The target is a carrier domain-containing protein from Paenibacillus.

Target sequence: MELRIGAELIESTVFASIRKTLSMKEGTVIDPNGLLERDLGMDSIDMLDVLHSIEKSLKISIELLDFAAYFRGSLSEEAFRDENGLLTEEGRMQVQAVLPHAAVEAGMHIRHLFKVLRVTDFLTFVLVKAEQHVHSAIS

Starting nanobody, numbered sequentially along its chain: QVQLVESGGGLVQPGGSLRLSCAASRSTSNVILSGWYRQAPGKERESVASHSLSGDVYYADSVKGRFTISRDNAKNTVYLQMNSLKPEDTAVYYCTTRYLYSPGNSWGQGTQVTVSS

Here is the predicted structure of the unmutated complex.
Amino acid sequence: MELRIGAELIESTVFASIRKTLSMKEGTVIDPNGLLERDLGMDSIDMLDVLHSIEKSLKISIELLDFAAYFRGSLSEEAFRDENGLLTEEGRMQVQAVLPHAAVEAGMHIRHLFKVLRVTDFLTFVLVKAEQHVHSAIS
Amino acid sequence: QVQLVESGGGLVQPGGSLRLSCAASRSTSNVILSGWYRQAPGKERESVASHSLSGDVYYADSVKGRFTISRDNAKNTVYLQMNSLKPEDTAVYYCTTRYLYSPGNSWGQGTQVTVSS
């Protein structure tokens, strides 16, 4: 029963979706600790394509806004970033709490948060969304 | 909240071998990442080897064929077997884990590996 942790299926789906979107050879080993932008060359358009592929494969709803909200937590948009798109200190502290080992600089522009995300950060987000989807469907 | 303790580092001659261990304070059977990074003086920390949840193993090109990552979940321990060591392998080696649904990785304090004649 692979489902002792449905996580293996979700992981394989995420990796397959990344390979497909980035035109990697089937079976290419992705470093789970690799950075999405620096190491895989993924941009935000690629992320949308990956999310779409995951939605189709797992039959869940998962949007880019969900990803952003996952890192913002309970902060309002105004508490998270200023009018110029720069993280507030509250926003920086929140992102640093979710990504304790990332270099989240004071005054970082939110468009650059993508640069500090690793494959495992994205995988964790998908795992959480998939778990939420299953619980909603059952209840 | 998980503690990771690396051991097995030391001084070794070129061509020698070392085995690094990373003991975890929690079970390693529920992780989506077990891995090793290294950082040489004046360089950025780089990924050396990683073990995914599904069993895939990643190695940096510079260590392929020489290093082997493995896990012993009964002992909550991850290993890095390092063979044919070169001076370029000199670094502090850090183990890392990522648990299911965790917002981030856990990191050890590091163990020094020095390869010199």

All structures and binding outcomes described here are computed predictions, not measurements.

The first design combines Ile32→Leu in CDR1 with Asn105→Asp in CDR3, and it ranks higher than the starting nanobody. Binder residue 32 keeps its contact with target Leu123 and exchanges Thr120 for the more hydrophobic Leu127. Binder residue 105 gives up hydrogen bonds to target Asn33 and His101 for a salt bridge with Arg118 and packing against Pro100, while binder Arg98 loses its hydrogen bond to target Thr120. Either edit could account for the gain. Both are kept, and this design becomes the reference, the best so far, on which new edits are made and judged.

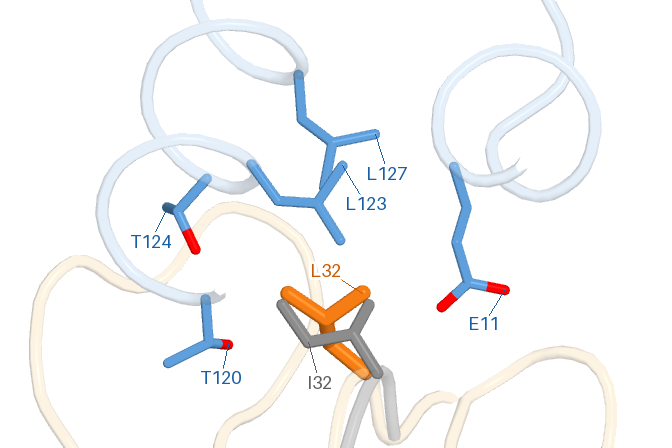
Ile32→Leu near target Thr120, Leu123 and Leu127, with the old side chain in gray, the new one in orange and target residues in blue. The close-ups each come from a single predicted structure, whose polar contacts are dashed; the text goes by what most predictions agree on, which may be fewer bonds.

Ser52→Thr, in CDR2, is predicted to be helpful. The serine only grazes target Glu11, and the threonine is in similarly light contact with Glu11 and Pro32. Elsewhere, binder Ser29 gains a backbone hydrogen bond with target Arg4, and binder Ser50 engages target Pro32 and hydrogen-bonds to Asn33. The added methyl group may therefore act indirectly, by adjusting how the binder sits. Thr52 joins the reference.

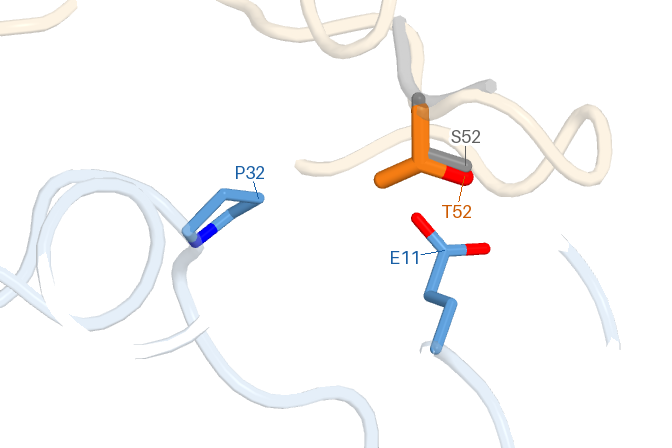
Ser52→Thr beside target Glu11 and Pro32.

At the same position, Thr52→Asp is predicted to be severely damaging. Where the threonine lies lightly against target Glu11 and Pro32, the aspartate's contacts are unknown, because the binder can no longer be placed reliably. Repulsion from the Glu11 carboxylate is a plausible cause. The reference keeps its threonine.

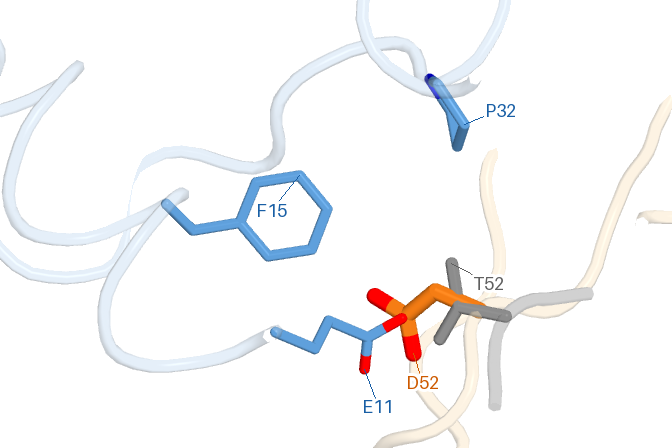
Thr52→Asp, laid onto the reference pose, with target Glu11, Phe15 and Pro32.

A design carrying Leu100→Pro and Tyr101→Phe in CDR3 ranks far lower and is set aside. In the reference, binder Leu100 rests on target Ala7, and binder Tyr101 covers target Leu3, Leu127 and Val128. Neither replacement holds a stable contact. Since phenylalanine retains the aromatic ring, proline's restriction of the loop backbone is a reasonable suspect, although the two edits are not tested apart.

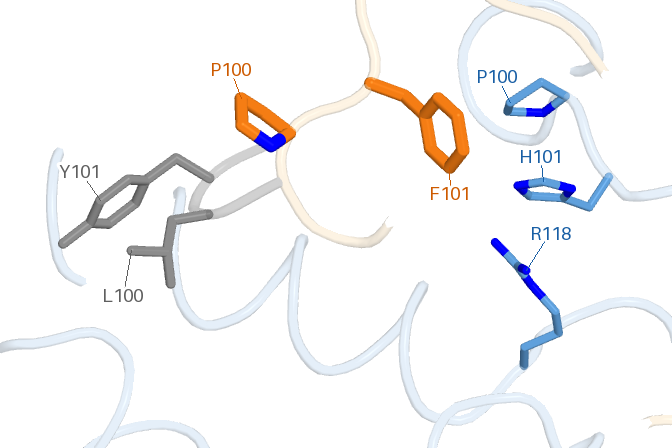
Leu100→Pro and Tyr101→Phe, with the reference binder laid onto the new pose, near the target's Pro100, His101 and Arg118.

Leu32→Phe is predicted to be tolerated, ranking about level with the reference. The leucine's packing against target Leu123 and Leu127 disappears, and the ring finds no lasting partner. Binder Ser29 and Leu33 also lose contacts. New interactions may compensate: binder Tyr37 hydrogen-bonds to the backbone of target Asn33, binder Ser50 bonds to target Asp31, and binder Thr52 meets target Phe15. The reference retains Leu32.

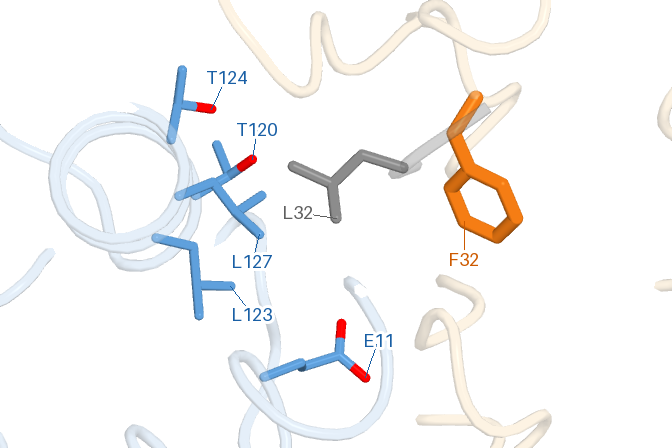
Leu32→Phe facing target Thr120, Leu123 and Leu127.

With Tyr101→Trp, the nanobody is less likely to bind, by the model. The indole covers target Leu3, Leu127 and Val128, as the tyrosine does, and also reaches Glu131. These contacts do not explain the decline, but they show that touching more of the target need not improve a design. Tyr101 stays.

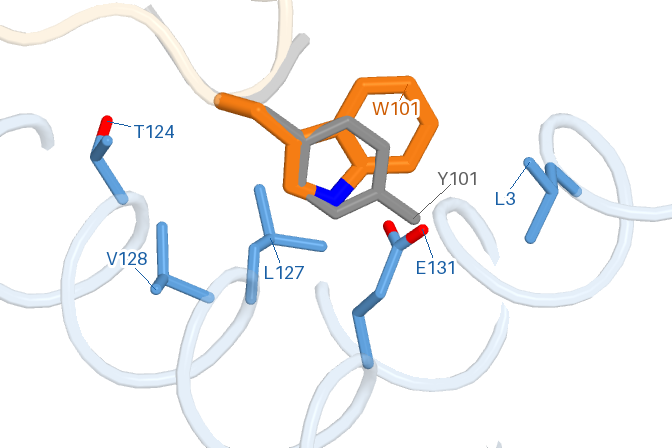
Tyr101→Trp among target Leu3, Leu127, Val128 and Glu131.

Leu32→Asn is expected to hurt greatly and is not adopted. The leucine lies against target Leu123 and Leu127, whereas the asparagine design yields no dependable binding arrangement. An amide is close to leucine in size but needs hydrogen-bond partners, so burying it against these nonpolar side chains would probably be costly.

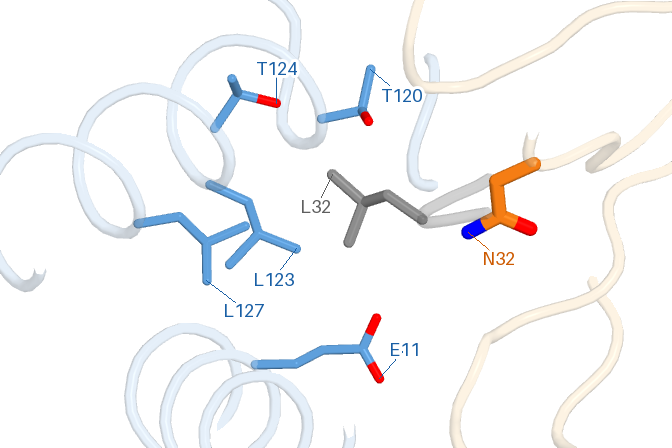
Leu32→Asn, laid onto the reference pose, near target Leu123, Thr124 and Leu127.

Together, Tyr58→Trp in CDR2 and Ser102→Thr in CDR3 are predicted to be advantageous. Trp58 lies on the same target loop residues as the tyrosine, namely Val29, Asp31 and Pro32. Binder residue 102 remains peripheral, brushing target Tyr70 and Thr124 as serine and only Thr124 as threonine. The broader indole may cover the loop more fully, but its contribution cannot be separated from that of Thr102. Both edits enter the reference.

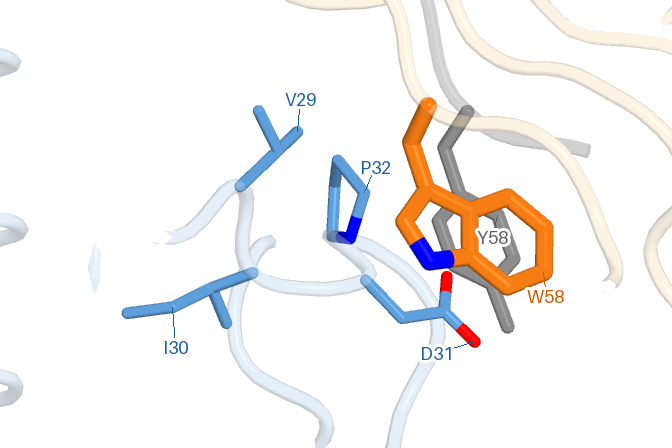
Tyr58→Trp over target Val29, Ile30, Asp31 and Pro32.

Pairing Ser29→Tyr in CDR1 with Leu53→Gln in CDR2 gives a design that ranks lower. Binder residue 29 has no persistent contact in either form. Leu53 packs against target Ala7 and Glu8 and makes a backbone hydrogen bond with Glu11; the glutamine stays against Ala7 and bonds to its backbone and to Glu11, but leaves Glu8. Although binder Thr52 now engages target Glu11, binder Tyr37, Ser47 and Ser50 all lose hydrogen bonds to target Asn33, which may outweigh the gains. Neither edit is kept.

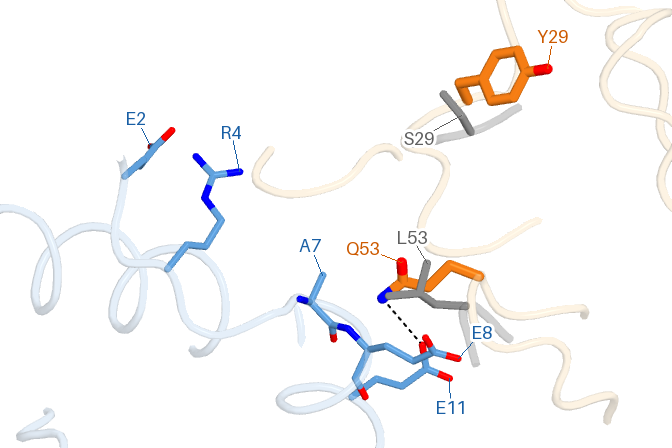
Ser29→Tyr and Leu53→Gln with target Arg4, Ala7, Glu8 and Glu11.

Tyr101→Pro is predicted to be harmful. The tyrosine sits against target Leu127 and Val128, while the proline only skims them and Thr124. The binder shifts, gaining polar contacts with target Asp31 and Arg38 but drawing its Leu32 and Leu33 away from the target helix bearing Thr120, Leu123 and Leu127. Losing the ring and constraining the backbone may both contribute. The reference is unchanged.

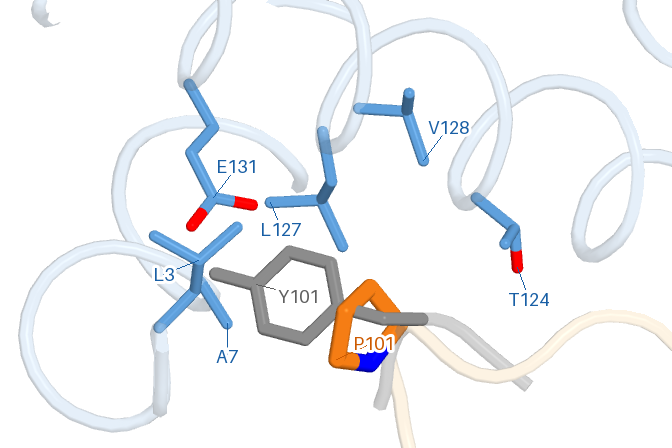
Tyr101→Pro alongside target Thr124, Leu127 and Val128.

The CDR3 edits Arg98→Thr and Leu100→Tyr make binding much less likely, by the model. Despite lying near the like charge of target Arg118, binder Arg98 forms a salt bridge with target Asp121, hydrogen-bonds to Thr124 and packs against Thr120. The short, neutral threonine makes only glancing contact there. Binder Tyr100 adds target Leu3 and Leu127 to the existing Ala7 contact, so the lost arginine interactions seem the likelier cause, though neither edit is isolated. Both are dropped.

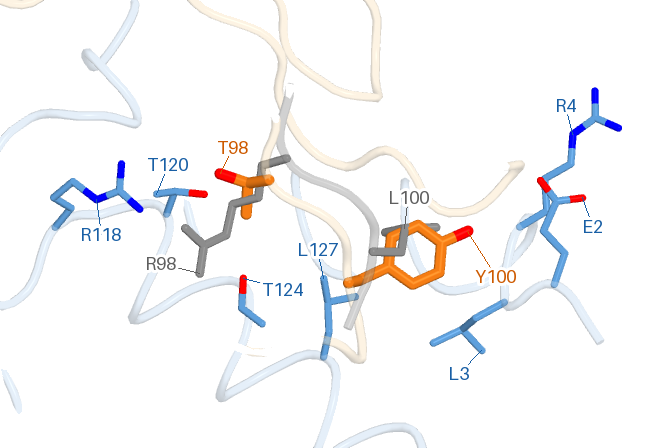
Arg98→Thr and Leu100→Tyr with target Leu3, Arg118, Thr120, Thr124 and Leu127.

In CDR2, Thr52→Ile with Trp58→Met ranks far below the reference. The isoleucine turns light contact with target Glu11, Phe15 and Pro32 into full packing. The methionine keeps target Val29 and Asp31 but loses Pro32, as does binder Ser50. Aromatic faces pack well against proline rings, so removing the indole may be costly; the isoleucine could also crowd its neighbors. Neither edit is carried forward.

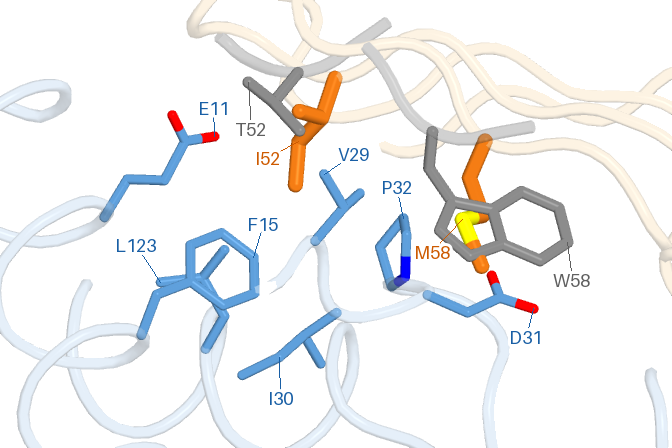
Thr52→Ile and Trp58→Met near target Glu11, Phe15, Val29, Asp31 and Pro32.

Ser50→Ala in CDR2, combined with Leu100→Val, is expected to hurt. The alanine still touches target Pro32 but lacks the hydroxyl that bonds to Asn33, and the shorter valine no longer holds target Ala7. Binder Trp58 gains a contact with target Ile30, yet each edit removes an interaction, and either loss could explain the result. The reference stands.

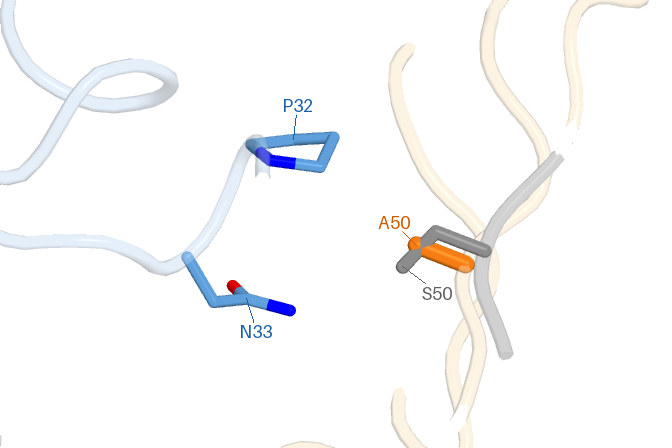
Ser50→Ala beside target Pro32 and Asn33.

The Leu32→Val design ranks lower, so leucine is retained. Both side chains contact target Leu123 and Leu127, but the surroundings rearrange: binder Leu100 moves from target Ala7 to Leu127, which binder Tyr101 releases, while CDR2 gains contacts with target Glu8 and Glu11. The shorter, β-branched valine may alter how CDR3 settles beside it.

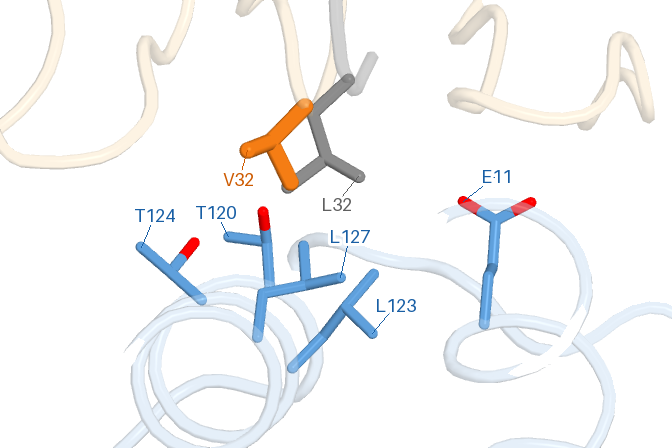
Leu32→Val opposite target Thr120, Leu123 and Leu127.

Next along CDR1, Leu33→Tyr is predicted to be damaging. The tyrosine preserves the leucine's contacts with target Pro32 and Thr120 and adds packing and a hydrogen bond with Asn33. Binder Ser47 and Ser50 gain bonds to target Asp31, but binder Tyr37 loses its bond to target Asn33, and binder Trp58 leaves target Pro32. The larger ring appears to compete with established contacts, and it is not kept.

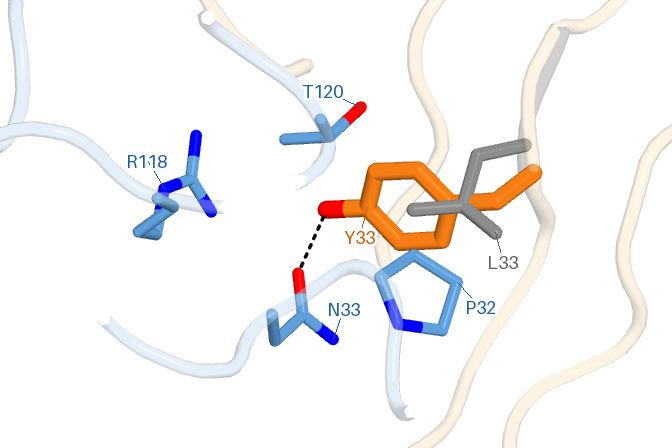
Leu33→Tyr with target Pro32, Asn33, Arg118 and Thr120.

Combining Leu32→Pro with Trp58→Leu is predicted to be very harmful. In the reference, binder Leu32 meets target Leu123 and Leu127, and binder Trp58 covers target Val29, Asp31 and Pro32. The edited complex is too uncertain for new contacts to be read. Proline may distort CDR1 while leucine offers less surface than the indole, but the effects cannot be apportioned. Both edits are discarded.

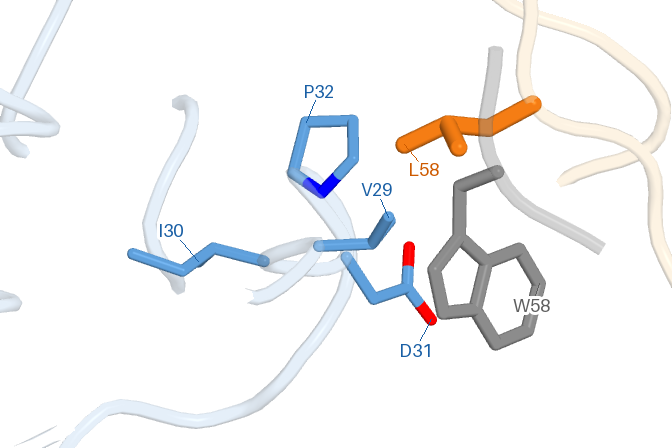
Trp58→Leu with target Val29, Ile30, Asp31 and Pro32.

A design with Ser50→Val and Val57→Met, both in CDR2, ranks lower and is not adopted. Binder residue 57 only brushes target Val29 in either form. Val50 keeps the contact with target Pro32 but, like alanine, cannot hydrogen-bond to Asn33 through its side chain. Despite some gains elsewhere, binder Tyr37 also loses its bond to that asparagine, and binder Trp58 loses target Pro32. Both designs lacking Ser50 thus suggest that its hydroxyl matters, although each carries a second edit.

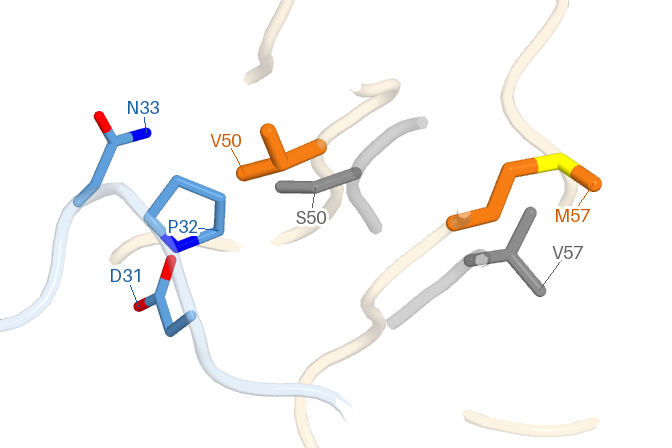
Ser50→Val and Val57→Met with target Asp31, Pro32 and Asn33.

The best design overall carries Ile32→Leu, Ser52→Thr, Tyr58→Trp, Ser102→Thr and Asn105→Asp. It ranks far higher than the starting nanobody, and its interface is modeled with confidence.

Final sequence: QVQLVESGGGLVQPGGSLRLSCAASRSTSNVLLSGWYRQAPGKERESVASHTLSGDVWYADSVKGRFTISRDNAKNTVYLQMNSLKPEDTAVYYCTTRYLYTPGDSWGQGTQVTVSS

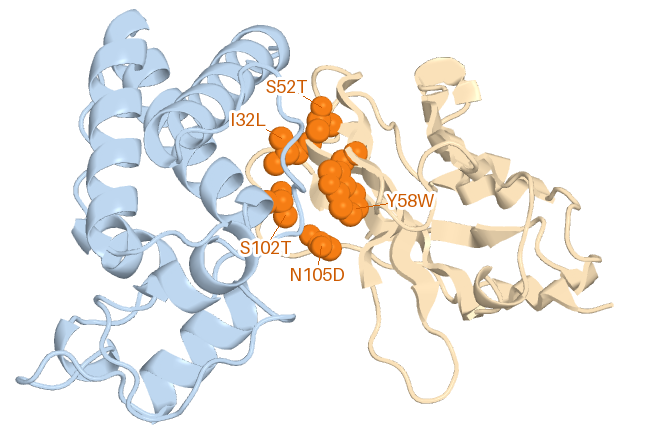
The whole final complex, with the target in pale blue, the binder in pale orange and side chains that differ from the start as orange spheres.

The predictions favor a binder that engages three neighboring surfaces. On the target loop from Val29 to Asn33, they favor a broad aromatic side chain at binder position 58, leucine at 33, and the hydroxyls of Tyr37, Ser47 and Ser50 directed at target Asn33. Along the target stretch from Arg118 to Val128, the preferred design pairs complementary charges, binder Arg98 with target Asp121 and binder Asp105 with target Arg118, and covers the hydrophobic helix face with binder Leu32 and Tyr101. At the target helix bearing Ala7 and Glu11, it uses binder Leu53 and Leu100 for packing, Ser54 for hydrogen bonding and a small, neutral threonine at 52.

The single edits argue against aspartate at binder position 52, asparagine or valine at 32 (where phenylalanine is tolerated), tyrosine at 33, and tryptophan or proline at 101. Less directly, the paired edits argue against proline at 32 or 100, a nonaromatic residue at 58, and the removal of Arg98 or the Ser50 hydroxyl. Added contacts alone are a poor guide, since several designs that gain them give up established ones and are predicted to bind less well.